Interface mutations in an antibody Fv modelled against DrrA

The target, taken from the Streptococcus daunorubicin resistance ATP-binding protein DrrA, has the sequence: MKTLSFELLPGQSHLVSHYEGLPDMTIDRQGNSLNIEFDSSCYQSADIIKQTLSDFEIRDLKMMDTDIEDIIRRFYRKEL

The starting Fv is: VH: EVQLQQSGAELVKAGASVKLSCPASGLDFKLLEAHWVKQRPEQGLEWIGRINPLFGSTKFDPKFQGKATITADTSSNTAYLQLSSLTSEDTAVYYCARAQRFILKYWGQGTTLTVSS VL: DIQMTQSSSSFSVSLGDRVTITCKATEDISNVLAWYQQKPGSAPRLLISGASNLETGVPSRFSGSGSGKDYTLSITSLQTEDVATYYCQQHKKDPLTFGGGTKLEIK

Modelled complex:
Amino acid sequence: MKTLSFELLPGQSHLVSHYEGLPDMTIDRQGNSLNIEFDSSCYQSADIIKQTLSDFEIRDLKMMDTDIEDIIRRFYRKEL
Amino acid sequence: EVQLQQSGAELVKAGASVKLSCPASGLDFKLLEAHWVKQRPEQGLEWIGRINPLFGSTKFDPKFQGKATITADTSSNTAYLQLSSLTSEDTAVYYCARAQRFILKYWGQGTTLTVSS
Amino acid sequence: DIQMTQSSSSFSVSLGDRVTITCKATEDISNVLAWYQQKPGSAPRLLISGASNLETGVPSRFSGSGSGKDYTLSITSLQTEDVATYYCQQHKKDPLTFGGGTKLEIK
Repeated sequence: MKTLSFELLPGQSHLVSHYEGLPDMTIDRQGNSLNIEFDSSCYQSADIIKQTLSDFEIRDLKMMDTDIEDIIRRFYRKEL
Repeated sequence: EVQLQQSGAELVKAGASVKLSCPASGLDFKLLEAHWVKQRPEQGLEWIGRINPLFGSTKFDPKFQGKATITADTSSNTAYLQLSSLTSEDTAVYYCARAQRFILKYWGQGTTLTVSS
Repeated sequence: DIQMTQSSSSFSVSLGDRVTITCKATEDISNVLAWYQQKPGSAPRLLISGASNLETGVPSRFSGSGSGKDYTLSITSLQTEDVATYYCQQHKKDPLTFGGGTKLEIK
């Protein structure tokens, strides 16, 4: 699992619904932040970046390797 | 120059199926949603559905579920509309359009479909 | 589904008129609205996006306004090439829906 985080320019948050419902992909939005968690065995990060840059006006983007962070969180949650 | 050159007019018998094509040129359309819009003679515009060519995901107006299938071939930059179990209600002009930032910006010339009894 | 209503199906107009075409949505569409022009035998042409943003190459005599559920397209100083049918369209929610169209006819 990987996460791409995009900071959208204002006024675009309503358009995120076009990405909802894709298999093996989870969309999380908070204000102008668009976070896409996806299975990297099913999707290429480059394709998601290209598509999102084509669809939205972007201020910034980040890529995070959620496999390591998510494993730590799941382990911690299991012990709690 | 951006061009969406839709396939030519079709005359098809009721009960058959038809597949319409919409090759695009002049821009890299791999990332642009392809939409199909129906217009019956002297009627308004009806949205049929769309496909994201990169991910292959589709959405349809419920009225066209089971009637319409939308596919794309990214290597040829072509979108397709297949209509099944044709009736006289399917006689219309069918437009393809490519969305930019989710707005139907580039339009094909339309394909006239006539369904005969 | 969001329904779009254009209350007038046609207007009789004269050259040089100011024309106002209205479009009403059944729910708030937050300016997620486009206007199209269609001439007989031709595909629709995008005029306005985001309720008020003029598409490149569209004459400045066209303007769009509105908010919430209620939107208008205005044409100042109508010209012969403006005789067409005009459609509003929302893209806030699937399915995308068009208004019924408003046809301009010369008196």

The site is largely helical, with target His14, Leu15 and His18 in one segment and Asp47 to Asp55 in another, bordered by loop residues such as Leu22, Tyr43, Phe56 and Glu57. Antibody residues are labelled heavy or light, and numbering is sequential along each chain. All structures and outcomes here are computed, and none reflects a measured affinity. Each mutant is compared with its parent, the best design up to that point.

Heavy Phe55→Leu + Arg101→Leu is predicted to bind far worse. In the parent, heavy Phe55 of CDR-H2 lies against target Leu22, Tyr43, Ile48 and Gln51, while heavy Arg101 of CDR-H3 meets target Glu57. The mutant has no reliable pose, and the loss of either the broad ring or the positive charge could be responsible.

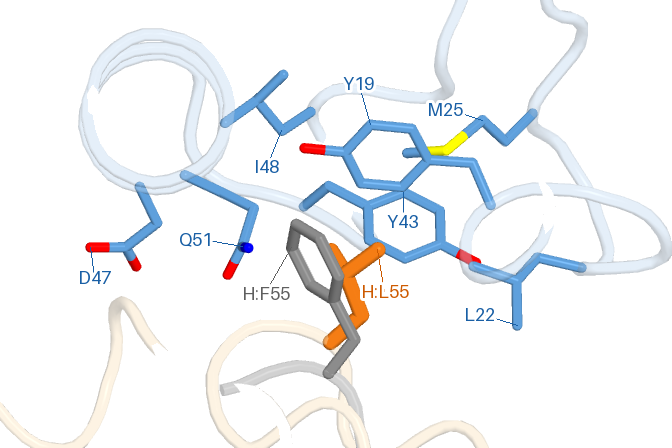
Heavy Phe55→Leu near target Leu22, Tyr43, Ile48 and Gln51, with the old side chain gray, the new one orange and target residues blue. These views use one predicted model apiece and draw its polar contacts as dashes; the text counts only contacts that most of the models share.

With heavy Asn52→Glu + Leu54→Asn, predicted binding is much weaker. These CDR-H2 positions originally supply a hydrogen bond to target Gln51 and packing against target Asp47, respectively. The mutant cannot be placed with confidence, so repulsion between the new carboxylate and that aspartate is only a possibility.

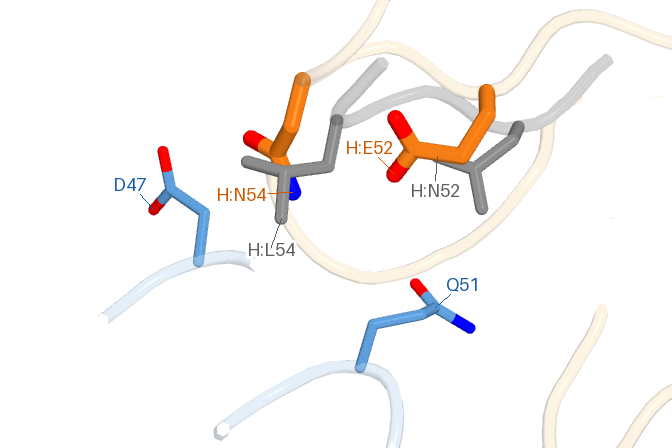
Heavy Asn52→Glu + Leu54→Asn beside target Asp47 and Gln51.

Heavy Lys30→Glu + Asn52→Asp comes out far behind in the prediction. Heavy Lys30 has no stable contact in the parent, whereas heavy Asn52 bonds to target Gln51. No dependable pose emerges, but both mutations add negative charge, which may be unwelcome near the target's acidic residues.

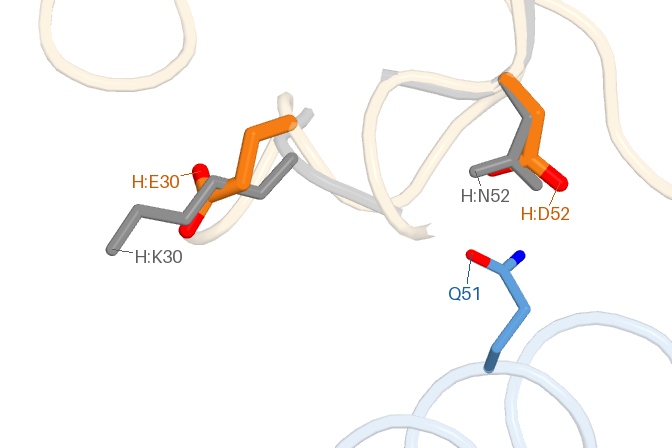
Heavy Lys30→Glu + Asn52→Asp, superimposed on the parent's pose, with target Gln51.

For heavy Phe55→Tyr + Phe102→Gly, the predicted effect is strongly negative. Heavy Phe102 of CDR-H3 spans both target segments, touching Leu15, His18, Asp55 and Phe56. Glycine removes that ring, while tyrosine brings a hydroxyl to the partly hydrophobic surroundings of heavy position 55. The binding geometry becomes uncertain, and the two effects cannot be separated.

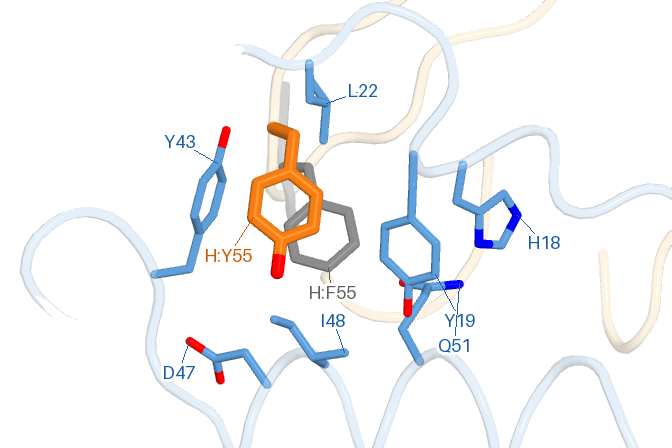
Heavy Phe55→Tyr among target Leu22, Tyr43, Ile48 and Gln51.

The modelled interaction gets weaker with heavy Asn52→Asp + Phe102→Tyr. Aspartate lacks the amide donor that may serve target Gln51, and tyrosine makes the ring beside target Leu15 and Phe56 more polar. Without a trustworthy pose, both explanations remain tentative.

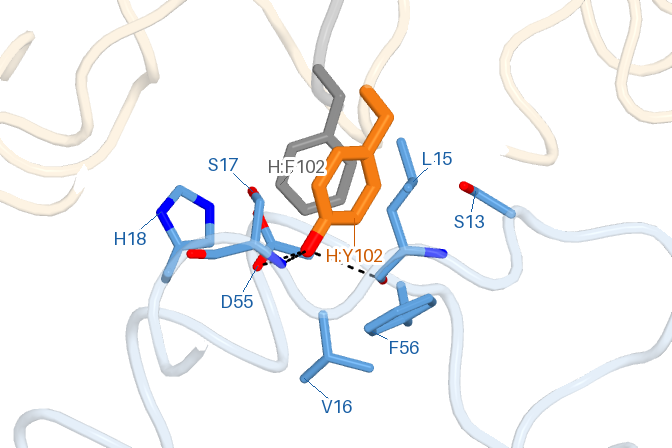
Heavy Phe102→Tyr with target Leu15, His18, Asp55 and Phe56.

Heavy Phe55→Met + Phe102→His is predicted to bind much worse. Two well-packed phenyl rings give way to a flexible chain and a smaller, polar ring, and the Fv finds no convincing placement. Shape and hydrophobicity may both matter here.

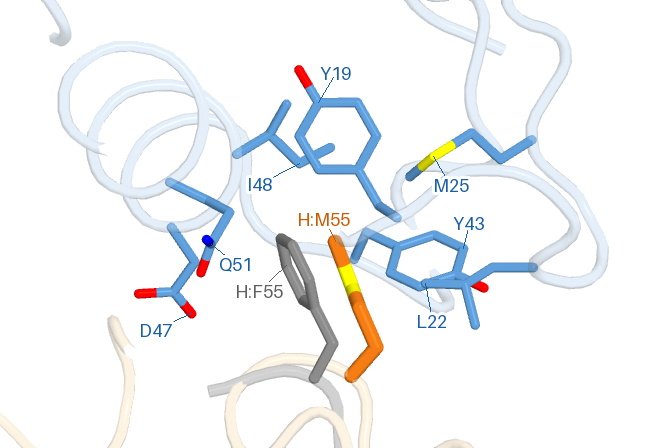
Heavy Phe55→Met with target Leu22, Tyr43, Ile48 and Gln51.

Light Lys92→Leu + Leu96→Tyr comes out ahead in the prediction. In the parent's CDR-L3, light Lys92 only grazes target Ser17 and light Leu96 has no consistent partner. Now light Leu92 packs against target His14 and light Tyr96 against target His18. Heavy Phe102 also reaches target Tyr19, although heavy Glu33 loses its hydrogen bond to target His18. Covering the histidine rings with aliphatic and aromatic surface plausibly outweighs that loss, and both mutations are carried forward.

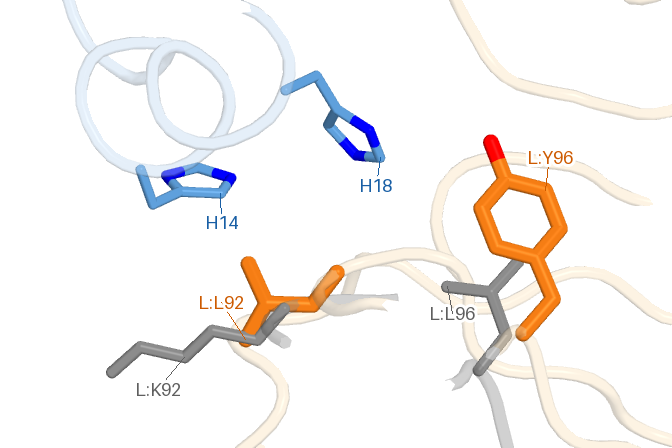
Light Lys92→Leu + Leu96→Tyr beside target His14 and His18.

With light His91→Tyr, predicted binding is stronger. Either residue hydrogen-bonds to target His18 through the backbone, and the only new contact is elsewhere, between heavy Leu31 and target Gln51. The contacts do not readily explain the gain. This mutant becomes the parent.

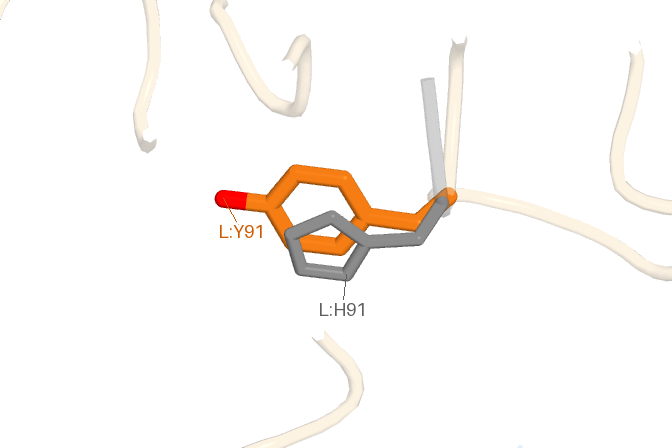
Light His91→Tyr, with no target residue near enough to be drawn.

Heavy Asn52→Ser has a negative predicted effect. The hydrogen bond to target Gln51 dwindles to a glancing contact, and packing on that glutamine passes from heavy Leu31 to heavy Leu54. Serine is probably too short to stand in for the amide.

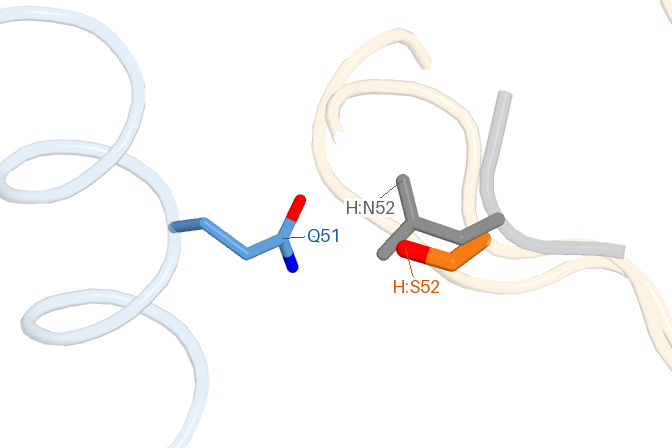
Heavy Asn52→Ser next to target Gln51.

For heavy Ser57→Ala + Phe102→Tyr, the modelled interaction gets much weaker. Heavy Ala57 settles against target Leu22. Heavy Tyr102 gains target His14 and a hydrogen bond to target Asp55, but gives up target Leu15, Tyr19 and Phe56. Heavy Glu33 and Asn52 form hydrogen bonds to target His18, while light Ser30, Val32 and Tyr91 lose contacts. The new polar bonds appear to be poor compensation for hydrophobic packing.

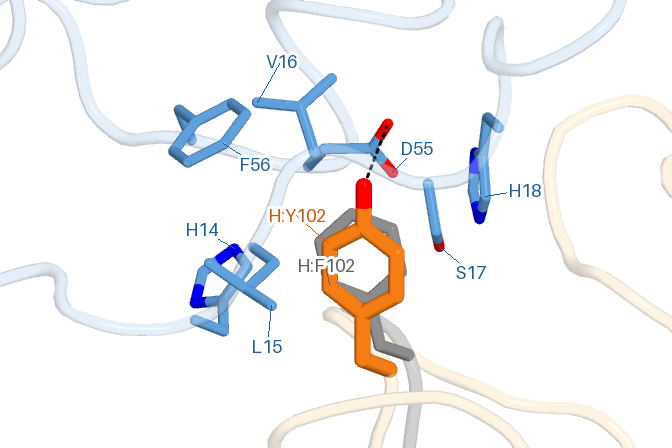
Heavy Phe102→Tyr among target His14, Leu15, His18, Asp55 and Phe56.

Light Ser30→Arg + Tyr96→Lys falls far behind in the prediction. Light Arg30 of CDR-L1 still meets target His14, and light Lys96 keeps the packing on target His18 while adding a hydrogen bond. The losses lie elsewhere: heavy Leu31 leaves target Ser54, heavy Phe55 leaves target Ile48, and light Leu92 loses a backbone hydrogen bond to target Ser17. The long cationic side chains may shift the whole Fv.

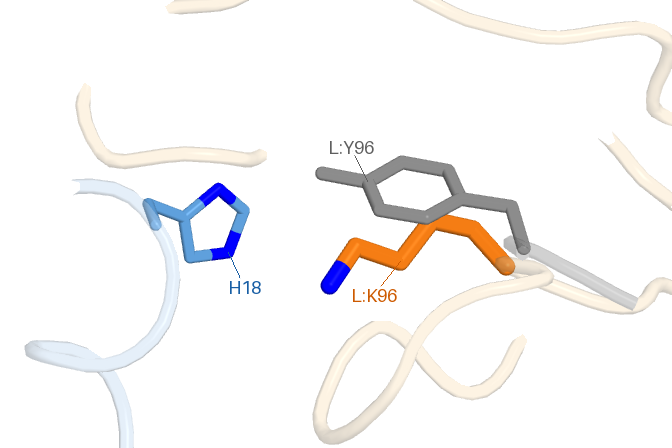
Light Tyr96→Lys beside target His18.

Predicted binding is weaker for light Leu92→Phe + Tyr96→Ile. Light Phe92 holds target His14 but lacks the backbone bond to target Ser17, and light Ile96 makes no lasting contact with target His18. Light Ser30, Val32 and Tyr91 also lose contacts, suggesting a looser light chain, although heavy Leu54 gains target Gln51.

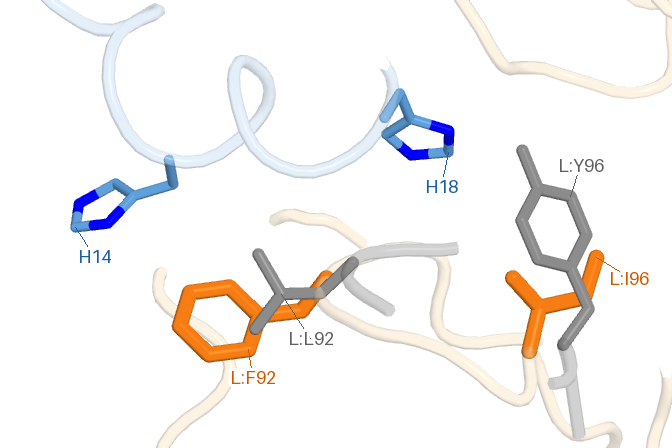
Light Leu92→Phe + Tyr96→Ile with target His14 and His18.

Heavy Glu33→Asp + light Tyr96→Leu is predicted to bind worse. Neither acid at heavy position 33 engages the target consistently, and light Leu96 merely brushes target His18. Loss of the aromatic packing is the likelier cause, though this pair does not isolate it.

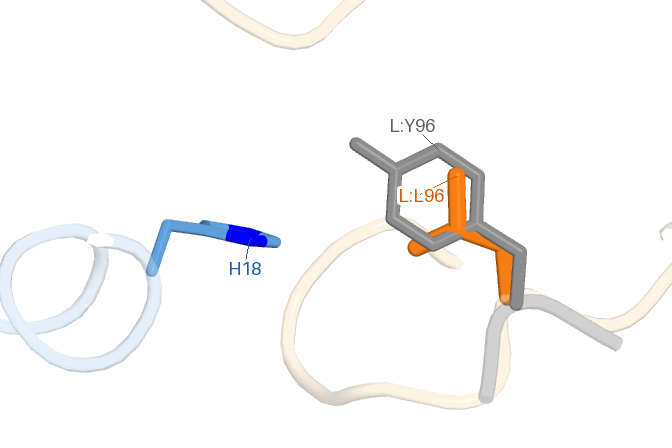
Light Tyr96→Leu next to target His18.

The predicted effect of heavy Arg101→Phe + Phe102→Lys is strongly negative. In this parent, heavy Arg101 rests on target Asp55 and forms a salt bridge with target Glu57, while heavy Phe102 occupies the patch around target Leu15, Tyr19 and Phe56. Reversing the order of cation and ring leaves no credible pose, presumably because each now faces the other's partners.

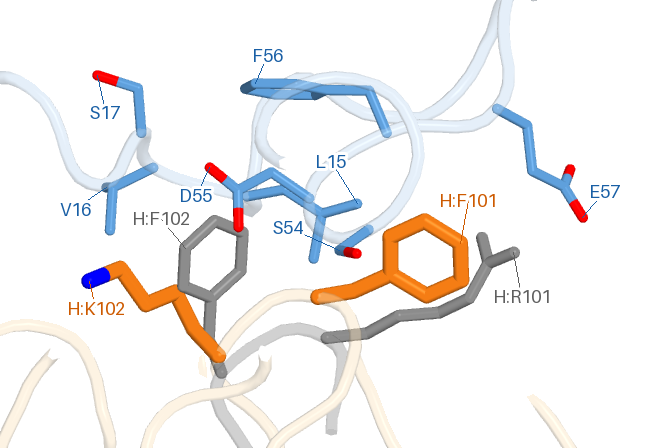
Heavy Arg101→Phe + Phe102→Lys with target Leu15, Asp55, Phe56 and Glu57.

Heavy Leu31→Phe + light Tyr96→Arg comes out about level in the prediction. In CDR-H1, heavy Phe31 keeps target Lys50 and Gln51, reaches target Asp47, and trades packing on target Ser54 for a backbone hydrogen bond. Heavy Lys30 gains a salt bridge with target Asp47, and heavy Phe55 touches target Met25. Meanwhile, light Arg96 scarcely reaches target His18, and light Val32 and Leu92 lose contacts. Gains on one chain may offset losses on the other, and the parent is retained.

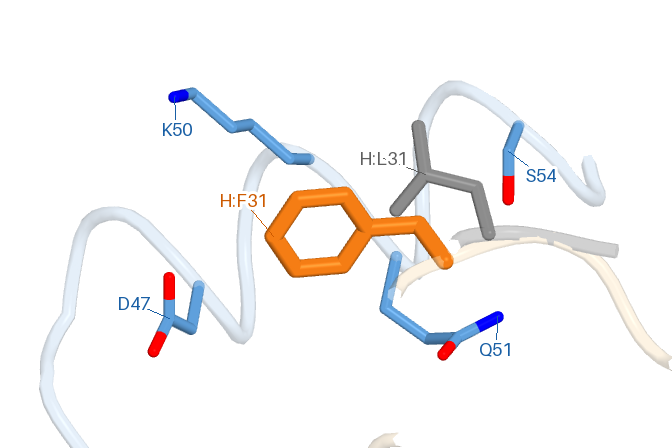
Heavy Leu31→Phe among target Asp47, Lys50, Gln51 and Ser54.

With heavy Glu33→Arg + Asn52→Ser, the modelled interaction gets stronger. Where the CDR-H1 glutamate had no steady partner, heavy Arg33 lies along target Gln51 and forms a salt bridge with target Asp55. Heavy Ser52 again forfeits the hydrogen bond to target Gln51, while heavy Lys59 gains one to the backbone of target Glu20. Because the serine alone was unfavorable in the same parent, the gain can be assigned to the arginine, probably through charge complementarity. Both mutations are kept.

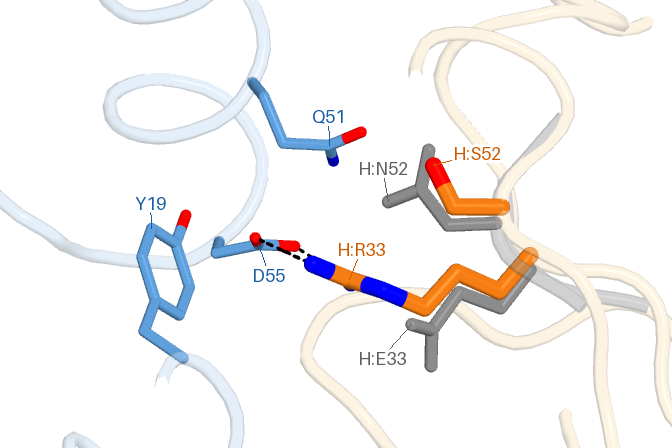
Heavy Glu33→Arg + Asn52→Ser with target Tyr19, Gln51 and Asp55.

This mutant is the best design overall, combining heavy Glu33→Arg + Asn52→Ser with light His91→Tyr + Lys92→Leu + Leu96→Tyr. Its interface is modelled with confidence, and it is predicted to bind far better than the starting Fv.

Its sequence is: VH: EVQLQQSGAELVKAGASVKLSCPASGLDFKLLRAHWVKQRPEQGLEWIGRISPLFGSTKFDPKFQGKATITADTSSNTAYLQLSSLTSEDTAVYYCARAQRFILKYWGQGTTLTVSS VL: DIQMTQSSSSFSVSLGDRVTITCKATEDISNVLAWYQQKPGSAPRLLISGASNLETGVPSRFSGSGSGKDYTLSITSLQTEDVATYYCQQYLKDPYTFGGGTKLEIK

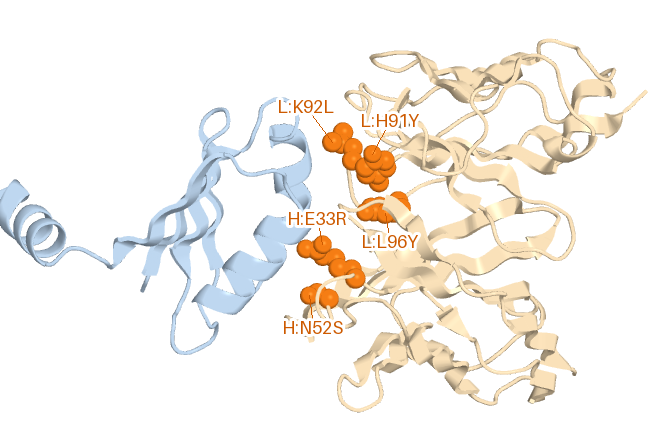
The final complex, with the target pale blue, the Fv pale orange and side chains that differ from the start as orange spheres.

The predictions favor a core of two phenylalanines: heavy Phe55 against target Tyr43 and Ile48, and heavy Phe102 against target Leu15, His18, Tyr19 and Phe56. Every mutant replacing either falls behind, although each carries a second mutation. Around this core they favor positive charge facing the acids, with heavy Arg33 at target Asp55 and heavy Arg101 at target Glu57, and hydrophobic side chains at heavy positions 31 and 54 along the helix bearing target Asp47 and Gln51. Heavy Ser52 has no demonstrated merit of its own, since asparagine was never tried beside heavy Arg33.

On the light chain, the predictions prefer Leu92 against target His14, Tyr96 against target His18, and Tyr91, which touches target Leu15 in the final model. They argue against acids at heavy position 52, against small or polar replacements for heavy Phe102, and against aliphatic residues or lysine at light position 96. An added hydrogen bond is generally not expected to help at this site when it comes at the cost of hydrophobic packing.